Mutating a nanobody against a DUF4262 domain-containing protein

This site on a DUF4262 domain-containing protein from Gammaproteobacteria posed a mixed chemical problem. A helix and its neighbouring loops placed acidic side chains right beside greasy ones, and covering such a surface means displacing water from both.

The target sequence: MELKIFENGIQSHNQVIHRALLKNGLYVMHEKGYSYTVGMKNIGSPDLILFGQSSEIADEMFQVIFQAVQMGLLVLDQVKSIDHIFEPQPQLKHFSDMEKRRHFFAARTYYGSWDFNVLNVSMDFH

The starting nanobody (VHH): QLQLVESGGGLVQPGGSLRLSCAASGFSFFIKYMAWVRQPHGKGLEYIATISYSSREIYYSDSVKGRFTISRDNAKNTLYLQMNSLKPEDTAMYYCARLLGPGPDYIQYKGQGTQVTVSS

The predicted pose of the binder on its target:
């Protein structure tokens, strides 16, 4: 992992991710139109992606899910929805390897490979 | 940012009533379970009441059953505790809490609290 220091003192993205993981155990990356996690692999879980929600909602949802997984209340790859934590309950959908490789760049950088699983958190309650 | 702010505490006579409120802000999804807990001075936390988002699941501790009523107004993001027939042993700091499950071991976050004092 390479630390980059810019002439104006701006820290590298990897350094920000490492600090967040040390402090919180989880990092949430916010992009245009979606957010995703980095660090869920460290507790034996798929990482998550959420489309079409604000950064504040994504931060809250992912932190709650992370805490539930950490406590053993939720095993993401053994359920289709998150029914005991949220009401209405989000659905967990598969996210293809091709789509993972188009979205999870910060996670790839942190883990050093694409060897991590992902799930899509869906807020479509129809 | 997520915040839980309790209010409505104060000094009240035995047999009196109080209504506590908890204003929740900083989120648009509701955690399924919310609760009231209390801490008498120098003692541990005691679970009082739990309510689900739809209000279809409601649980009370034996110490308050029949005297206290938990409710919520989801349009206002507000949780309530109506406390009737108050006793000196109800004196405590009262906290609103978000839960990751239905039981006392699942507190994710609690507020700063509001003091309730029941004395003559």
């Amino acid at each position: 992992m390479e630390l980059k220091i810019f002439e104006n003192g701006i820290q590298s993205h990897n350094q920000v991710i490492h600090r967040a993981l040390l402090k919180n155990g989880l990092y949430v990356m916010h992009e245009k139109g979606y957010s995703y996690t980095v660090g869920m692999k460290n507790i034996g879980s798929p990482d998550l992606i959420l489309f079409g929600q604000s950064s504040e909602i994504a931060d809250e949802m992912f932190q709650v899910i992370f805490q539930a997984v950490q406590m053993g209340l939720l095993v993401l790859d053994q359920v289709k929805s998150i029914d005991h934590i949220f009401e209405p309950q989000p659905q967990l959908k598969h996210f293809s390897d091709m789509e993972k490789r188009r979205h999870f760049f910060a996670a790839r950088t942190y883990y050093g490979s694409w060897d991590f699983n992902v799930l899509n958190v869906s807020m479509d309650f129809h | 940012q997520l915040q839980l702010v309790e209010s409505g505490g104060g000094l009240v006579q035995p047999g009196g009533s109080l209504r506590l409120s908890c204003a929740a802000s900083g989120f648009s999804f509701f955690i399924k379970y919310m609760a009231w807990v209390r801490q008498p001075h120098g003692k541990g936390l005691e679970y009082i009441a739990t309510i689900s988002y739809s209000s279809r699941e409601i649980y009370y501790s034996d110490s308050v059953k029949g005297r206290f009523t938990i409710s919520r107004d989801n349009a206002k993001n507000t949780l309530y505790l109506q406390m009737n027939s108050l006793k000196p042993e109800d004196t405590a700091m009262y906290y609103c809490a978000r839960l990751l499950g239905p039981g006392p071991d699942y507190i994710q976050y609690k507020g700063q609290g509001t003091q309730v004092t029941v004395s003559s």

Nothing here was measured; the structures and binding outcomes are all computed predictions. Numbering runs sequentially along each chain rather than by an antibody scheme, and every mutation was in the binder.

The first mutant combined Lys32Tyr and Tyr53Gln. Lys32 had lain along the target loop from Asp83 to Glu87, and Tyr53 against Glu87. The variant was predicted to bind more avidly than the start and became the running best. In a shifted pose, Tyr32 hydrogen-bonded to target Glu60 and touched Val64, while Gln53 bonded to the backbone of target Ile85 and Glu87. Binder Arg98 lost its salt bridge to Glu60, but binder Ser28 gained a hydrogen bond there. Anchoring both helix and loop probably helped.

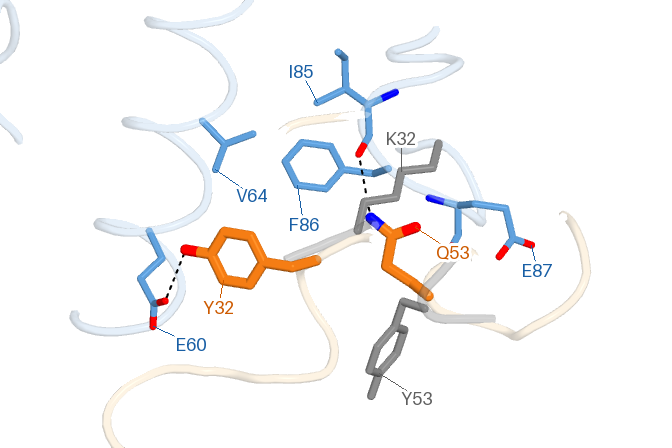
Lys32Tyr and Tyr53Gln near target Glu60, Val64 and Glu87, with the old binder laid onto the new pose (old side chains gray, new orange, target blue). Here and below, any dashes link polar atoms that lie close in one sampled model; the text counts only contacts that most of the models share.

Ser28Gly removed a hydroxyl that bonded to target Glu60. The bottom line was poorer predicted binding. Gly28 kept only the backbone hydrogen bond, suggesting that the side-chain bond mattered, although glycine's flexibility may also have cost something.

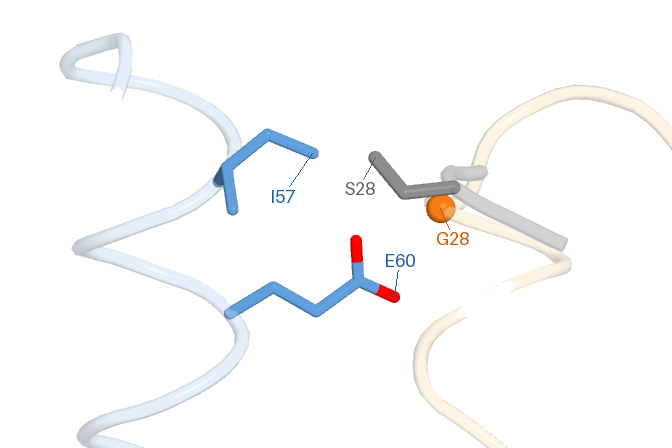
Ser28Gly beside target Ile57 and Glu60.

Ser28Lys, Ser52Arg and Ser54Gln replaced three serines, the first bonded to target Glu60 and the others to Glu87. The modelled hold loosened greatly, and the binder could not be placed reliably. Positive charge looks attractive beside glutamates, but these long side chains may not have fitted where serine did.

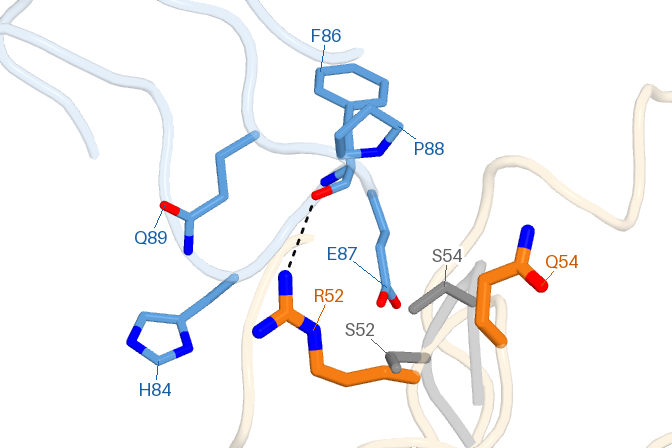
Ser52Arg and Ser54Gln near target Phe86, Glu87 and Pro88.

Ile31Phe came with Gln53Arg. Ile31 had nestled among target Ile57, Glu60, Met61 and Phe86, while Gln53 held the loop backbone. Predicted binding trailed far behind that of the running best. No trustworthy pose emerged, so crowding by either larger residue remained a guess.

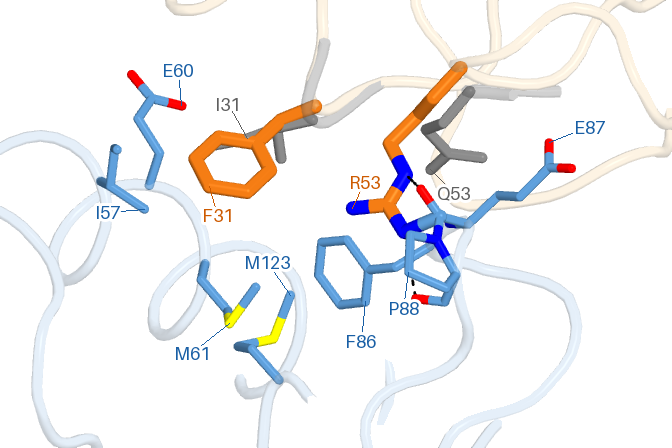
Ile31Phe and Gln53Arg near target Ile57, Met61, Phe86 and Glu87.

Next were Tyr33Trp and Pro102Ser. Both old residues had rested on target His84, and Tyr33 also on Ile85. This variant was expected to bind more avidly than the running best, and both mutations were kept. Trp33 only grazed the loop, but Ser102 made a backbone-to-backbone hydrogen bond with His84. Replacing proline frees an amide and relaxes the chain, a plausible explanation that this pair did not isolate.

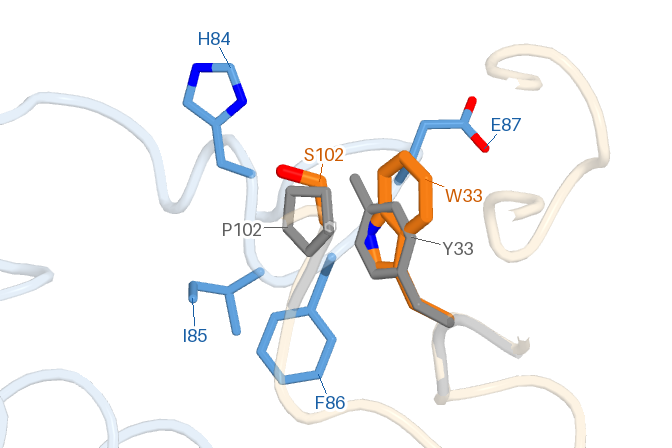
Tyr33Trp and Pro102Ser beside target His84 and Ile85.

Gln108Leu changed a residue that hydrogen-bonded to target Gln67. The computed verdict was much poorer binding. Leu108 merely brushed target Val64 and Gln67, and binder Gln53 lost its bond to the Glu87 backbone. Leucine cannot replace an amide's hydrogen bonding, and the loss apparently unsettled distant contacts too.

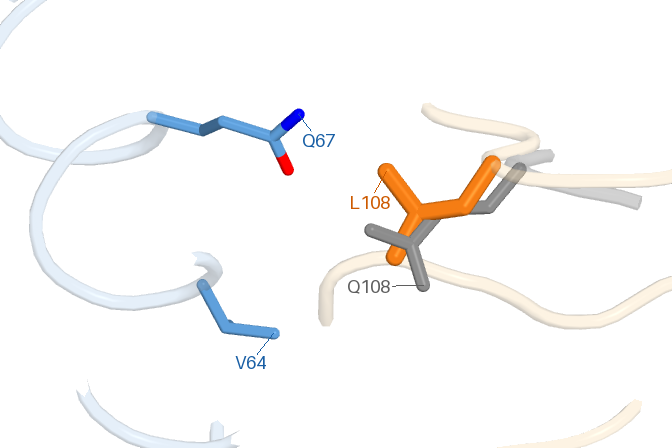
Gln108Leu near target Val64 and Gln67.

Tyr32Lys restored the original lysine in place of the ring touching target Glu60 and Val64. The binder's predicted hold loosened sharply, leaving no dependable pose. Tyrosine's combination of hydroxyl and flat packing surface seemed to suit the helix better than a flexible positive charge.

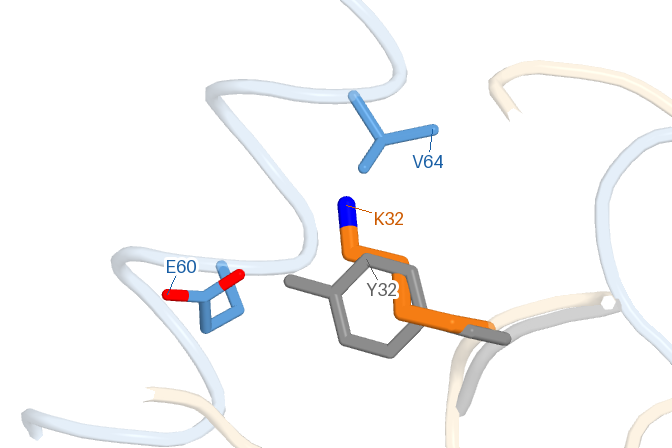
Tyr32Lys near target Glu60 and Val64.

Ser52Lys, Ser102Leu and Tyr106Val came together. Ser52 had bonded to target Glu87 and Ser102 to the His84 backbone, while Tyr106 covered target Met71 and Leu73. Modelled binding fell far short of the running best. Lys52 formed a salt bridge with Glu87, but the pose moved, Leu102 lacked the backbone bond, and Val106 reached only Leu73. Binder Tyr32 and Gln53 also lost hydrogen bonds, so the losses presumably outweighed the new ion pair.

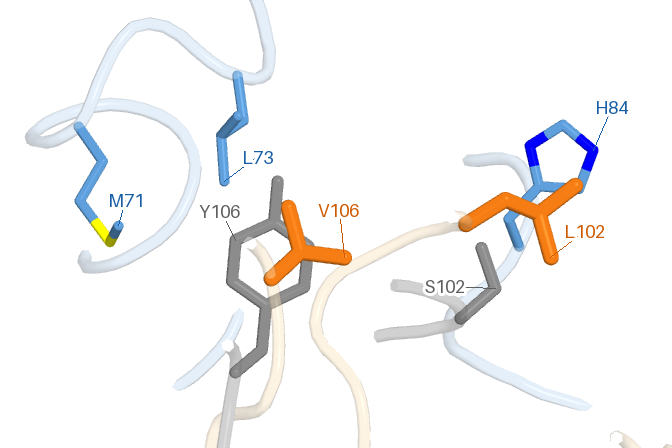
Tyr106Val and Ser102Leu near target Met71, Leu73 and His84.

Gln53Arg was then tried alone, replacing the amide bonded to the backbone of target Ile85 and Glu87. The variant was predicted to bind far less avidly. Arg53 kept the Glu87 bond and reached target Phe125, but gave up Ile85 and Phe86. Glutamine's length and bonding geometry probably matched this loop better.

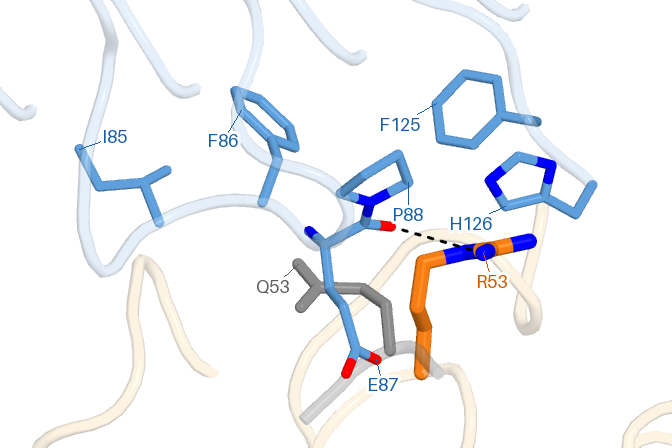
Gln53Arg near target Ile85, Phe86, Glu87 and Phe125.

Another mutant carried Gln53Met, Glu57Lys and Gly101Leu. Gln53 had gripped the loop backbone, binder Glu57 sat near the like-charged target Asp83, and Gly101 skimmed target His84 and Ile85. The upshot was much poorer predicted binding, with no reliable placement. Methionine's inability to make glutamine's hydrogen bonds was one suspect among the three changes.

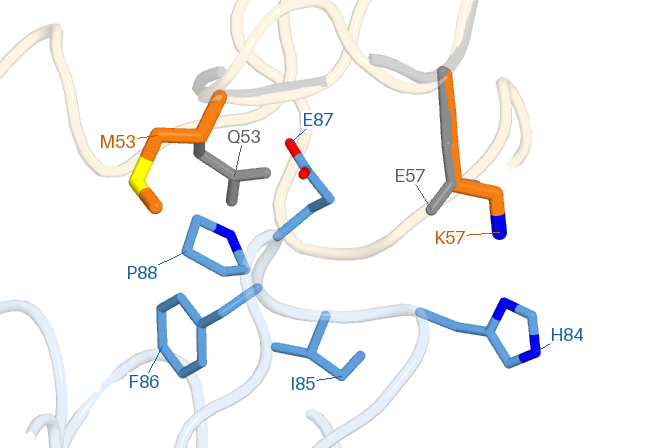
Gln53Met and Glu57Lys near target Ile85 and Glu87, with the variant laid onto the earlier design's pose.

Ser28Thr, Glu57Arg and Gly101Ile altered the serine bonded to target Glu60, the acid near target Asp83 and the glycine beside the loop. The modelled hold tightened, and all three were carried forward. Thr28 preserved the hydrogen bonding, Arg57 formed a salt bridge with Asp83, and Ile101 settled against target Leu73, His84 and Ile85. Relieving repulsion and filling a greasy gap could both have contributed.

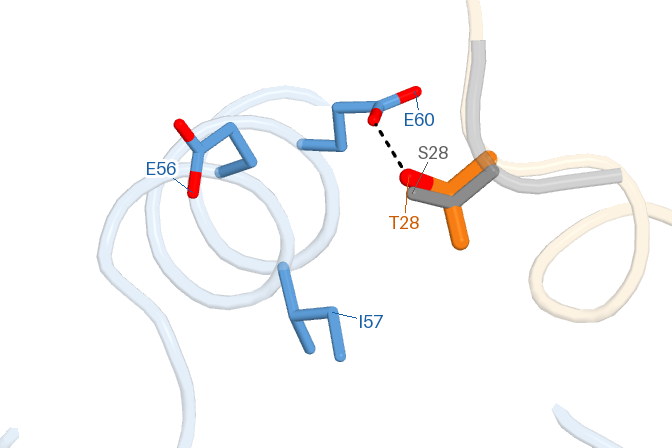
Ser28Thr beside target Glu56, Ile57 and Glu60.

Gly103Asp changed a residue with no persistent target contact. Predicted binding surpassed that of the running best, so the mutation stayed. Asp103 made no lasting contact either, though binder Tyr106 regained a contact with target Met71 lost in the previous step. The contacts did not clearly explain the gain.

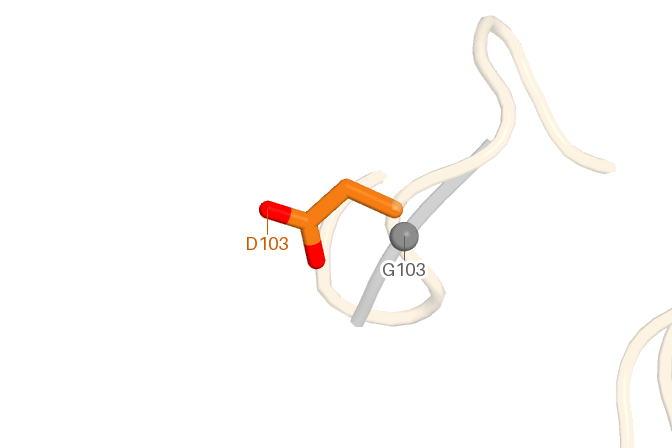
Gly103Asp, with no target residue close enough to draw.

Trp33Tyr reverted a residue that lightly touched the target loop from Asp83 to Glu87. The variant was expected to bind about as well as the running best, and Trp33 stayed. Tyr33 bonded to the Asp83 backbone and leaned on target His84, Ile85 and Glu87, yet either ring apparently served.

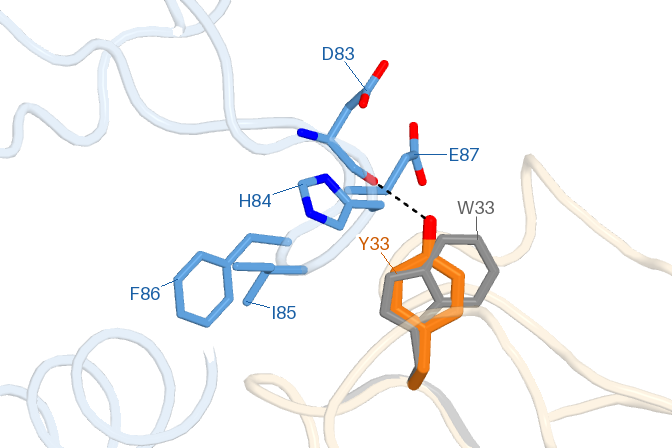
Trp33Tyr along target Asp83 to Glu87.

Leu100Phe was paired with Ile101Tyr. Leu100 had touched target Val64 and Gln67, and Ile101 target Leu73, His84 and Ile85. The prediction came down to much poorer binding. Both rings kept those partners, and Phe100 added target Ala68, Met71 and Leu73, but binder Ile31 and Tyr32 lost some helix packing. The extra bulk may have pried them away.

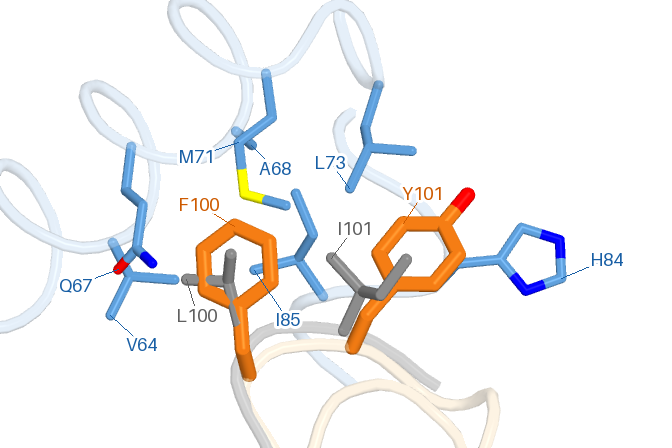
Leu100Phe and Ile101Tyr near target Val64, Met71, Leu73 and His84.

Phe30Asn then accompanied Leu100Phe. Phe30 had lain against target Ile57 and Phe125, and Leu100 against the helix. The computed hold loosened. Asn30 scarcely reached Phe125, Phe100 again spread out, and binder Gln108 lost its bond to target Gln67. Lost hydrophobic cover, crowding or both could have been responsible.

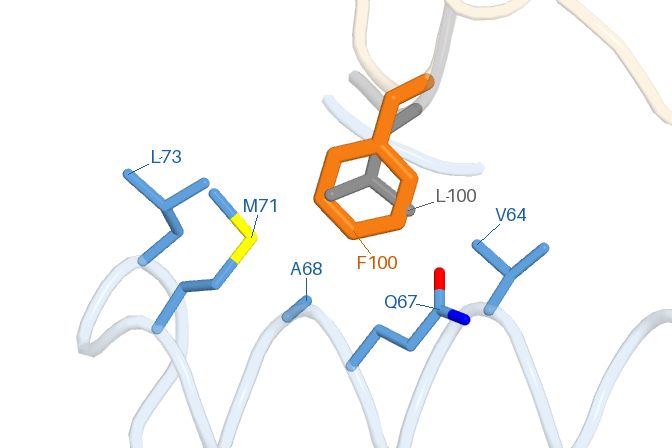
Leu100Phe near target Val64, Gln67, Ala68, Met71 and Leu73.

Ile101Arg put a charge where isoleucine met target Leu73, His84 and Ile85. Predicted binding trailed that of the running best. Arg101 retained only His84, probably because its charged tip suited the two aliphatic neighbours poorly.

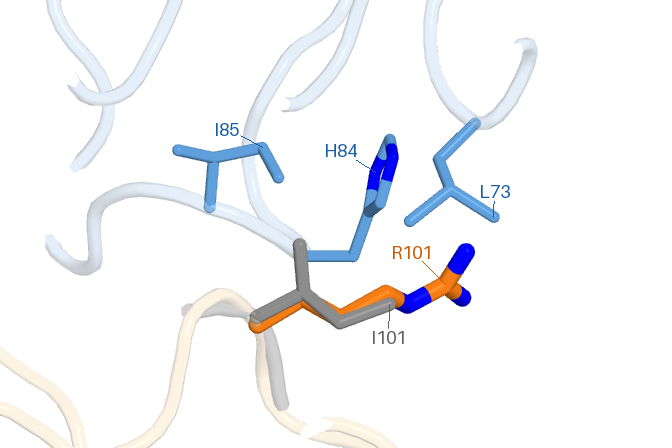
Ile101Arg near target Leu73, His84 and Ile85.

The overall best design carried Ser28Thr, Lys32Tyr, Tyr33Trp, Tyr53Gln, Glu57Arg, Gly101Ile, Pro102Ser and Gly103Asp. It had a confidently modelled interface and was predicted to bind far better than the start.

Its sequence: QLQLVESGGGLVQPGGSLRLSCAASGFTFFIYWMAWVRQPHGKGLEYIATISQSSRRIYYSDSVKGRFTISRDNAKNTLYLQMNSLKPEDTAMYYCARLLISDPDYIQYKGQGTQVTVSS

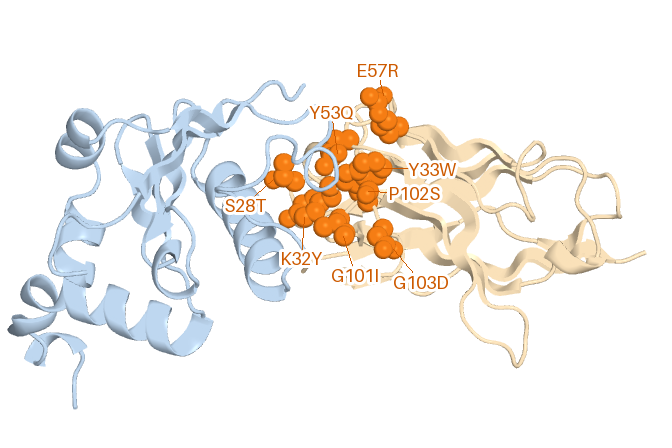
The final complex, with the target pale blue, the binder pale orange and side chains differing from the start as orange spheres.

Overall, the predictions favored well-fitted, neutral hydrogen-bonding groups on the binder: a small hydroxyl at 28 and tyrosine at 32 for target Glu60, serines at 52 and 54 for target Glu87, glutamine at 53 for the loop backbone, and glutamine at 108 for target Gln67. Binder Phe30, Ile31, Leu100, Ile101 and Tyr106 supplied the hydrophobic cover, and Ser102 paired with the target His84 backbone. Arginine at binder position 57 was favored only alongside other mutations, and its salt bridge did not persist in the final model, while Asp103 helped for unclear reasons. The predictions argued against swapping the hydrogen-bonding residues for lysine or arginine merely because the site is acidic, against charge at 101, and, less cleanly, against large rings at 100 and 101.